User: What is the target?

Model: It is an FMN-dependent NADH:quinone oxidoreductase from Bacillales, possibly just one domain of the protein.

User: The starting binder is a 72-residue minibinder, and these are the sequences.

Target: MSTLLYVTANPKAEQDSFSLSVARKFMNAYEKSNPEHRIIEVDLYQTQVPLLDRDVFNGWKKLQEGVSFTDLAADERSKLSFMNALLEQFVSADKYVFVTPMWNFGLPAIMKAYIDNVCIADKTFRYTENGPVGLLSGRKALHIQARGGIYSEGPLGDKELGDRYLRTVLSFMGISDVASIYVEGMGQLPSETERIRARSIAAAEQMALVY

Starting binder: MTEEERREERVRQLERYADRFIPIFKSLGGKRIDFSEMEREFRRAAKEGDWEAFFRLVDKYLEKLQEGRRRR

Backbone model:
């Protein structure tokens, strides 16, 4: 039985978002094809996602110095507890779906904060004498990203820094099988919006048959 | 700020934390966790404003999930 972790970083309602609405079509087709697979849905805007801040670094330092977890300061303990719970959830999955809009050429800030909670030494990667090695091999990911411009071809390609970053950090953790579905061009070519949506839904449903 | 106001703020904070932890533990649980009992325990600690009891529950359920994973 496979476990799929569905992570969304978009505060809009699904009907108001290209990435969320296309991703829902993927999920519906996936569930129909895999009724026994486990699905964990995570809306980052309804999730406690600690930032790496002074409390987190102080808590880690105290643990390294031998202080018991139960003896940490209240804010240190609470933040590290949320981080540990999110990390356990992340490593429990066999497959991942990330759903993001492009904001300012990149990922929403909350997705980056989430990545900081799960990209952890000795849990998702490890340092060796020959450099870092990812610990999550044999898993796969899909990124469904909405972008108003067209970045998959043409002169804007080098400005896309959200999907590129996500692929890089997933690969670092050992997740090298990463596919993407781009819902792009609705801002640049508004008259093509429904055609873009329909093509993206078809791509998502086709991906779900083999994911 | 009065003692009653501090306690009320603590209760609200722990209720928010319960809303965030419970779904994570349910998503990881399996047969090793009685989710009805877990939710009741978290809600009681939060309602009482008992920070220490609340985070002892967090520790308890994280440990149970880690133990279950190791045995598989």
């Amino acid at each position: 039985m496979s476990t799929l972790l569905y992570v969304t970083a978009n505060p809009k309602a699904e009907q108001d978002s290209f990435s969320l609405s296309v991703a829902r079509k993927f999920m519906n087709a996936y569930e129909k094809s895999n009724p026994e697979h486990r699905i964990i849905e995570v809306d980052l805007y309804q999730t406690q996602v600690p930032l790496l801040d002074r409390d987190v670094f102080n808590g880690w330092k105290k643990l390294q110095e031998g202080v018991s977890f139960t003896d940490l300061a209240a804010d240190e303990r609470s933040k590290l507890s949320f981080m540990n719970a999110l990390l356990e959830q992340f490593v429990s999955a066999d497959k991942y779906v990330f759903v993001t809009p492009m904001w300012n050429f990149g990922l929403p800030a909350i997705m980056k904060a989430y990545i900081d909670n799960v990209c952890i030494a000795d849990k998702t990667f490890r340092y060796t004498e020959n450099g870092p090695v990812g610990l999550l091999s044999g898993r796969k990911a899909l990124h469904i990203q909405a972008r108003g411009g067209i970045y998959s071809e043409g002169p804007l390609g080098d400005k896309e820094l959200g999907d590129r970053y996500l692929r890089t950090v997933l690969s670092f953790m050992g997740i090298s099988d990463v596919a993407s579905i781009y819902v792009e061009g609705m801002g640049q070519l508004p008259s093509e919006t429904e055609r873009i949506r329909a093509r993206s839904i078809a791509a998502a449903e086709q991906m779900a048959l083999v994911y | 700020m009065t003692e009653e106001e501090r306690r009320e703020e603590r209760v609200r904070q722990l209720e928010r934390y319960a809303d965030r932890f419970i779904p994570i533990f349910k998503s990881l649980g399996g047969k090793r966790i009685d989710f009805s009992e877990m939710e009741r325990e978290f809600r009681r600690a939060a309602k009482e404003g008992d920070w220490e009891a609340f985070f002892r529950l967090v520790d308890k359920y994280l440990e149970k999930l880690q133990e279950g994973r190791r045995r598989r």

Where does it sit?

Model: Its first and third helices lie against a helical stretch of the target running from about Ala74 to Ser92. The site also takes in the target's Gln46 to Gln48 loop and its strand residues Arg38 and Ile40. Every structure and outcome here is a model's prediction, and none is a laboratory measurement. Each design changes the binder and is compared with the incumbent, the best so far.

User: Ala53, in helix 3, has no lasting contact with the target. What does p.Ala53Arg do?

Model: The design comes out far behind in the prediction, with no reliable placement on the target. Contacts don't explain this; the long, charged side chain may disturb the binder's own fold.

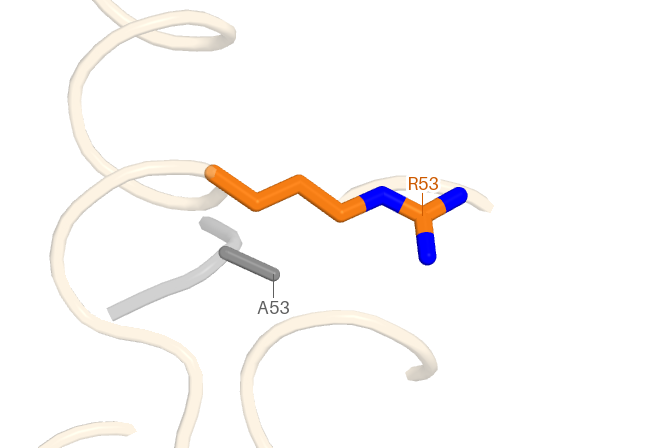
The p.Ala53Arg change has no target residue near enough to draw; close-ups show old side chains gray, new ones orange and target residues blue. Each close-up shows one of several predicted models, with close polar atoms joined by dashes; the text follows the consensus of the predictions, so the two can differ.

User: Arg56, in the same helix, only grazes target Arg77. How about p.Arg56Val?

Model: The modelled interaction gets much weaker, and the binder's position becomes uncertain. So light a contact hardly accounts for that, though valine's poor fit to helices might contribute.

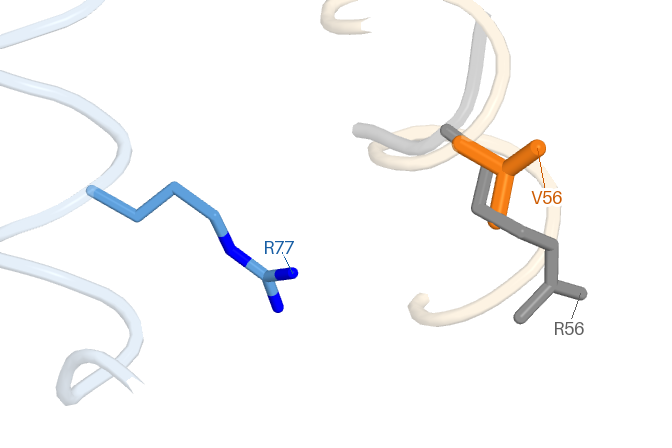
The p.Arg56Val change is shown with target Arg77.

User: Phe55, also in helix 3, rests against target Arg77, Ser78 and Ser81. What happens with p.Phe55Glu?

Model: By the model, this design is far less likely to bind, and no clear arrangement emerges. Glutamate could in principle pair with target Arg77, but it probably cannot replace a broad, nonpolar ring.

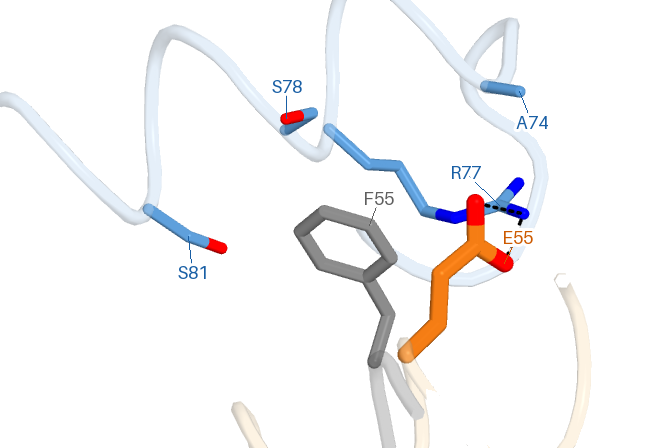
The p.Phe55Glu change is shown with target Ala74, Arg77, Ser78 and Ser81.

User: What about p.Arg56Met, at the position that skims target Arg77?

Model: It is predicted to destabilize the complex greatly, leaving no dependable placement. Methionine suits helices, so valine's shape cannot be the whole story. Both changes remove a positive charge, which may matter within the binder.

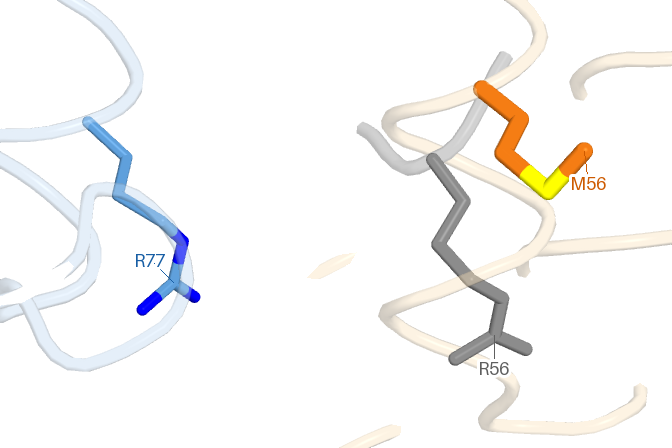
The p.Arg56Met change is shown with target Arg77.

User: Leu28, at the end of helix 1, lies against target Glu88 and Gln89. How does p.Leu28Met fare?

Model: The modelled interface improves, and this design becomes the incumbent. Met28 keeps both partners, although binder Ser27 loses its backbone hydrogen bond to target Arg38. A flexible, unbranched side chain may settle more easily along those long polar residues.

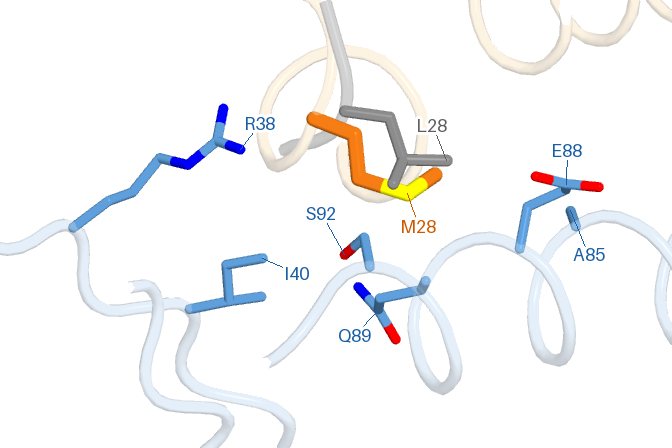
The p.Leu28Met change is shown with target residues including Glu88, Gln89 and Ser92.

User: Gly29, in the following loop, makes no consistent target contact. What does p.Gly29Asn bring?

Model: It comes out ahead in the prediction and is carried forward with Met28. Asn29 brushes target Arg38, and binder Ile24 picks up contact with target Leu86. Asparagine tolerates many of the turn shapes that glycine adopts, so it may preserve the loop while offering the arginine a polar partner.

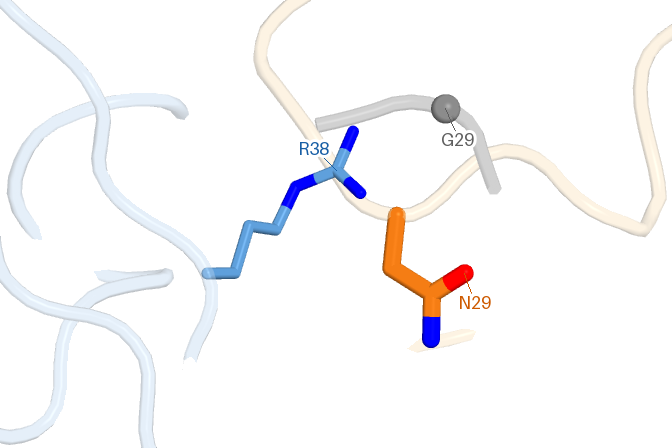
The p.Gly29Asn change is shown with target Arg38, the old binder overlaid on the new pose.

User: Lys26, in helix 1, has only a glancing contact with target Arg38. And p.Lys26Arg?

Model: The prediction is essentially level, so the incumbent stays. Arg26 touches target Arg38 just as lightly, and one long, positive side chain seems to serve as well as the other.

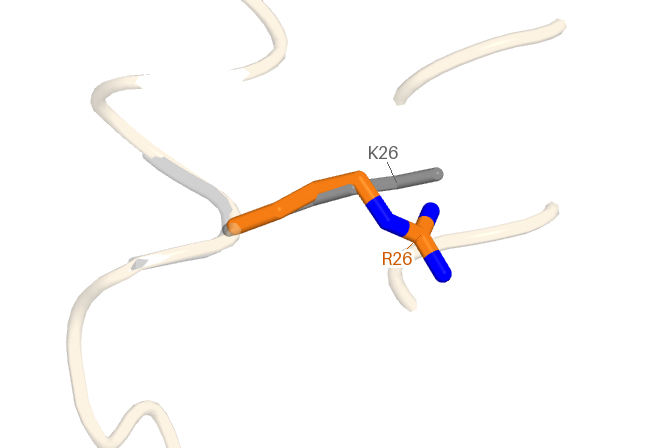
The p.Lys26Arg change has no target residue near enough to draw.

User: Suppose p.Lys26Val comes with p.Leu62Phe. The lysine grazes target Arg38, while Leu62, in helix 3, sits on target Asn84 and Ala85.

Model: The modelled interface deteriorates sharply, and the binder has no convincing position. Phenylalanine might crowd the target helix, or valine might unsettle binder helix 1, but this pair cannot separate the effects.

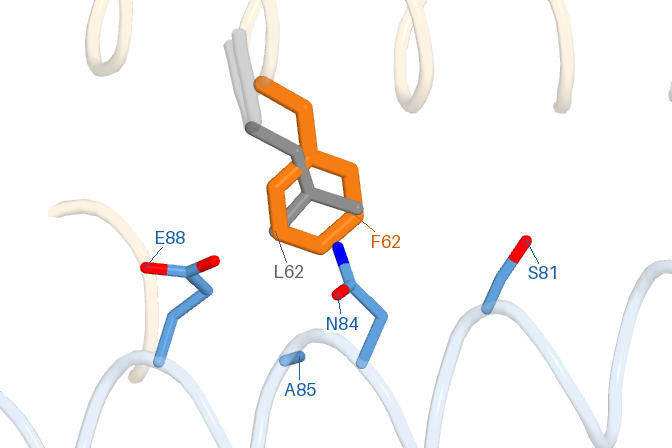
The p.Leu62Phe change is shown with target Ser81, Asn84, Ala85 and Glu88.

User: Tyr17, in helix 1, leans on target Ser78 and Phe82. What follows from p.Tyr17Asn?

Model: This design falls far behind in the prediction, without a trustworthy placement. A short amide probably cannot cover target Phe82 as an aromatic ring does.

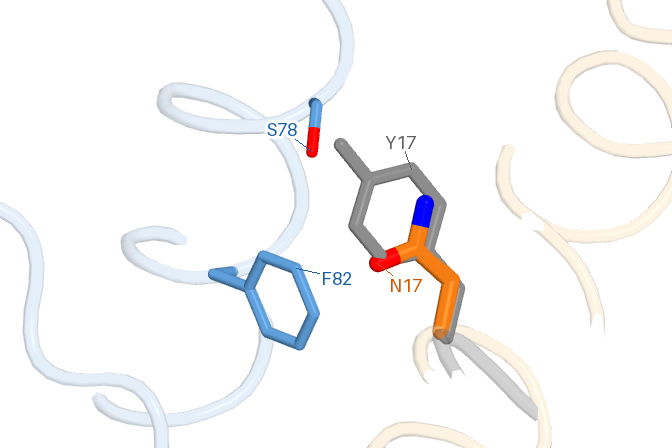
The p.Tyr17Asn change is shown with target Ser78 and Phe82.

User: How do p.Arg20Gln and p.Phe55Tyr do together? Arg20, in helix 1, hydrogen-bonds to the backbone of target Gln46 and touches Gln48 and Phe82. Phe55 covers target Arg77, Ser78 and Ser81.

Model: The modelled interaction gets much weaker. Gln20 bonds to the backbone of target Gln48 instead, Tyr55 adds target Phe69, and binder Tyr17 gains a hydrogen bond to target Ser78. However, binder Ile24 leaves target Leu86 and Gln89, and binder Glu52 loses its salt bridge to target Arg77. Those losses may outweigh the gains, though neither change can be singled out.

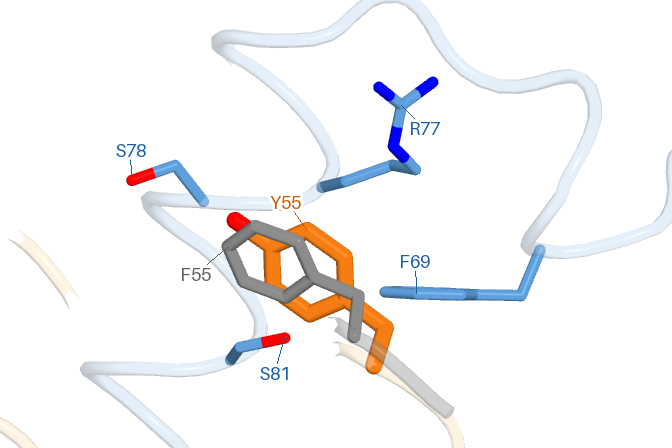
The p.Phe55Tyr change is shown with target Phe69, Arg77, Ser78 and Ser81.

User: What about p.Lys26Val alone, replacing the lysine that brushes target Arg38?

Model: Binding is far less likely, by the model, and no settled arrangement appears. Valine alone thus suffices for a drop like that seen with p.Leu62Phe, whose own effect stays unknown. Since arginine is tolerated, position 26 may need a long, charged, helix-friendly residue.

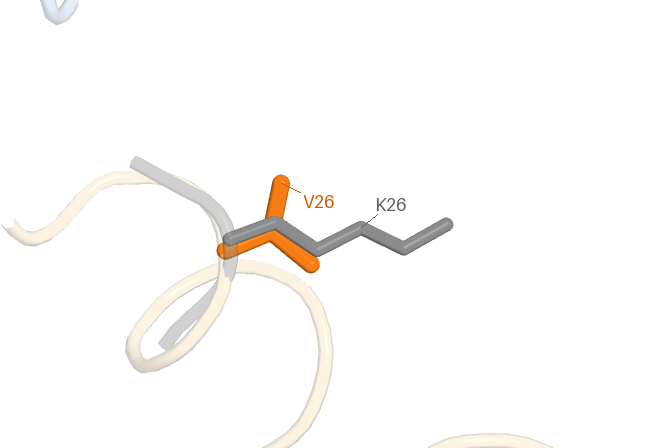
The p.Lys26Val change has no target residue near enough to draw.

User: Now p.Arg20Gln is paired with p.Gln66Arg. Arg20 meets target Gln46, Gln48 and Phe82, and Gln66, in helix 3, rests on target Glu88. What is the result?

Model: The pair is predicted to stabilize the complex, and this design takes over as incumbent. Gln20 hydrogen-bonds to the backbones of target Gln46 and Gln48 and lies against Thr47, Gln48 and Phe82. Arg66 forms a salt bridge with target Glu88. Meanwhile, binder Ile24 and Arg69 lose touch with target Leu86 and Val91, respectively. An amide suits exposed backbone and arginine suits an acid, so either or both could be responsible.

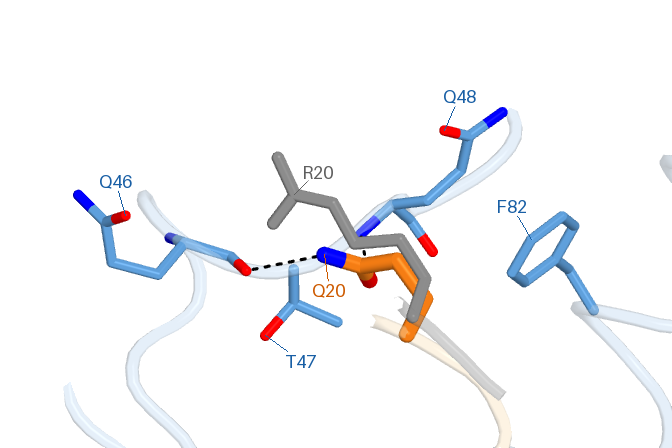
The p.Arg20Gln change is shown with target Gln46, Thr47, Gln48 and Phe82.

User: Phe21, in helix 1, nestles against target Ser81, Phe82 and Ala85. What does p.Phe21Trp do?

Model: The design trails the incumbent by a wide margin in the prediction, and its placement is unresolved. Tryptophan is probably too bulky where the helices approach so closely.

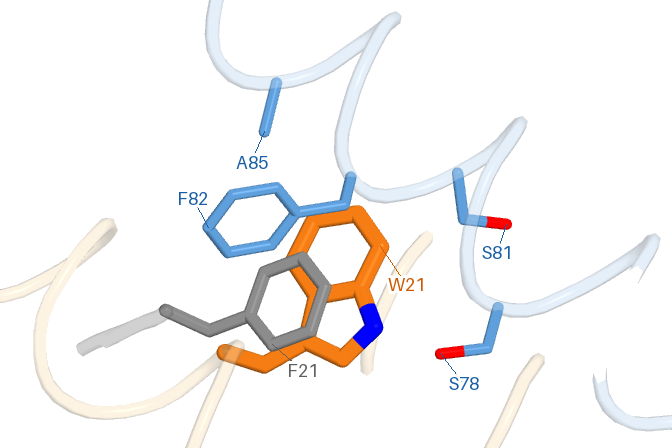
The p.Phe21Trp change is shown with target Ser78, Ser81, Phe82 and Ala85.

User: In helix 3, Glu52 forms a salt bridge with target Arg77, and Phe55 lies on target Ser78 and Ser81. What about p.Glu52Asn with p.Phe55Asn?

Model: A large deterioration of the modelled interface follows, with no firm position for the binder. Losing the charge, the ring or both could be the cause.

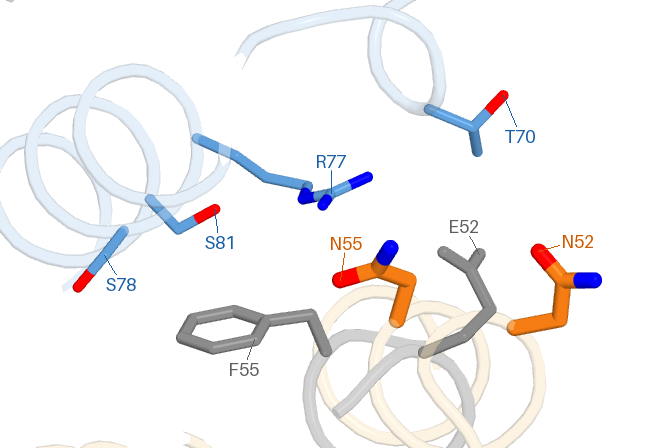
The p.Glu52Asn and p.Phe55Asn changes are shown with target Thr70, Arg77, Ser78 and Ser81.

User: How does p.Tyr17Asn fare on the current incumbent, where the tyrosine still contacts target Ser78 and Phe82?

Model: Again the modelled interaction is much weaker, although this time the binder finds a position. Asn17 hydrogen-bonds to target Ser78 but misses Phe82. Binder Ile24, Met28 and Phe55 gain contacts with target Phe82, Arg38 and Arg77, respectively. Binder Gln20 loses target Gln46 and Thr47, and binder Trp51 loses target Arg77. The new contacts apparently cannot make up for the ring.

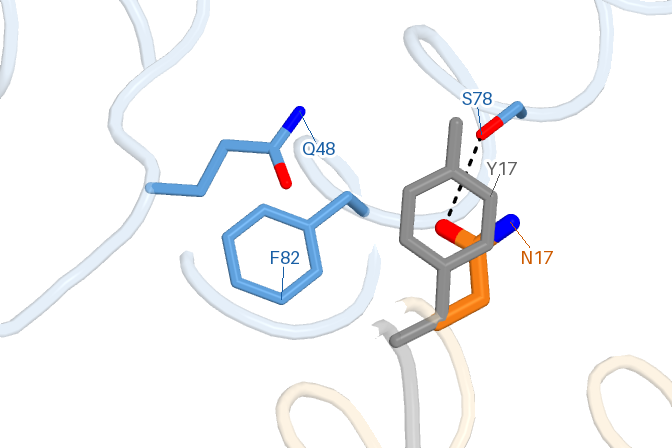
The p.Tyr17Asn change is shown with target Gln48, Ser78 and Phe82.

User: Consider p.Phe55Tyr with p.Asp59Gln. Phe55 touches target Ser78 and Ser81, and Asp59, a helical turn along, makes a salt bridge with target Arg77.

Model: Together they are predicted to destabilize the complex severely, and no credible placement remains. Glutamine gives up the charge pairing and tyrosine adds a polar group, but their shares are unclear.

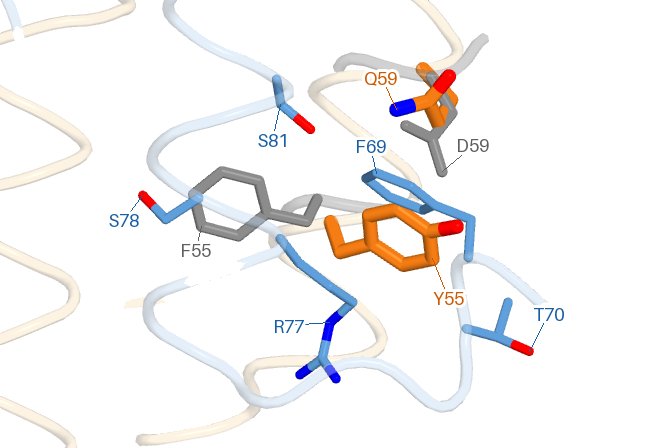
The p.Phe55Tyr and p.Asp59Gln changes are shown with target Phe69, Thr70, Arg77, Ser78 and Ser81.

User: And p.Phe55Tyr by itself, at that ring over target Ser78 and Ser81?

Model: It comes out far behind in the prediction, with the binder's position in doubt. Even an added hydroxyl is enough, so tyrosine could explain both earlier pairs containing it. With glutamate and asparagine designs also trailing, this spot seems to favor a wholly nonpolar side chain.

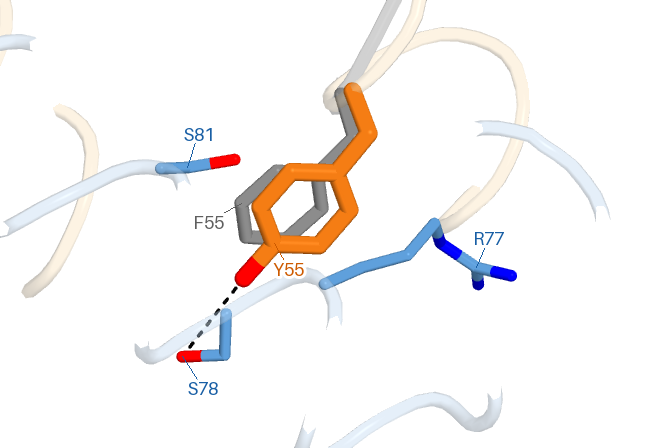
The p.Phe55Tyr change is shown with target Arg77, Ser78 and Ser81.

User: Which design is best overall, and what does this target want?

Model: The best carries p.Arg20Gln, p.Leu28Met, p.Gly29Asn and p.Gln66Arg. It is far more likely to bind than the start, by the model, and its interface is confidently predicted.

Final binder: MTEEERREERVRQLERYADQFIPIFKSMNGKRIDFSEMEREFRRAAKEGDWEAFFRLVDKYLEKLREGRRRR

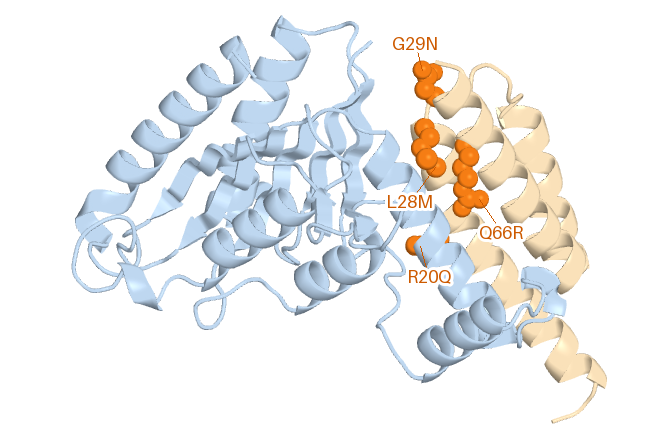
The final complex shows the target pale blue, the binder pale orange and side chains that differ from the start as orange spheres.

The predictions favor an aromatic center on the binder: Tyr17, Phe21 and Phe55, covering target Ser78, Ser81, Phe82 and Ala85. Binder Ile24, Trp51 and Leu62 add nonpolar contact around it, though none is varied alone.

At the edges, they favor flexible Met28 along target Glu88, Gln89 and Ser92, and polar Asn29, which ends up hydrogen-bonded to target Arg38. Binder Gln20 at the target loop and Arg66 at target Glu88 are supported only as a pair. The best design also keeps complementary charges, with binder Glu52 and Asp59 at target Arg77 and binder Arg69 at target Glu88.

They disfavor a small polar residue at binder position 17, extra bulk at 21 and polar groups at 55. Even away from the main contacts, they favor keeping alanine at 53, arginine at 56 and a long, positive side chain at 26.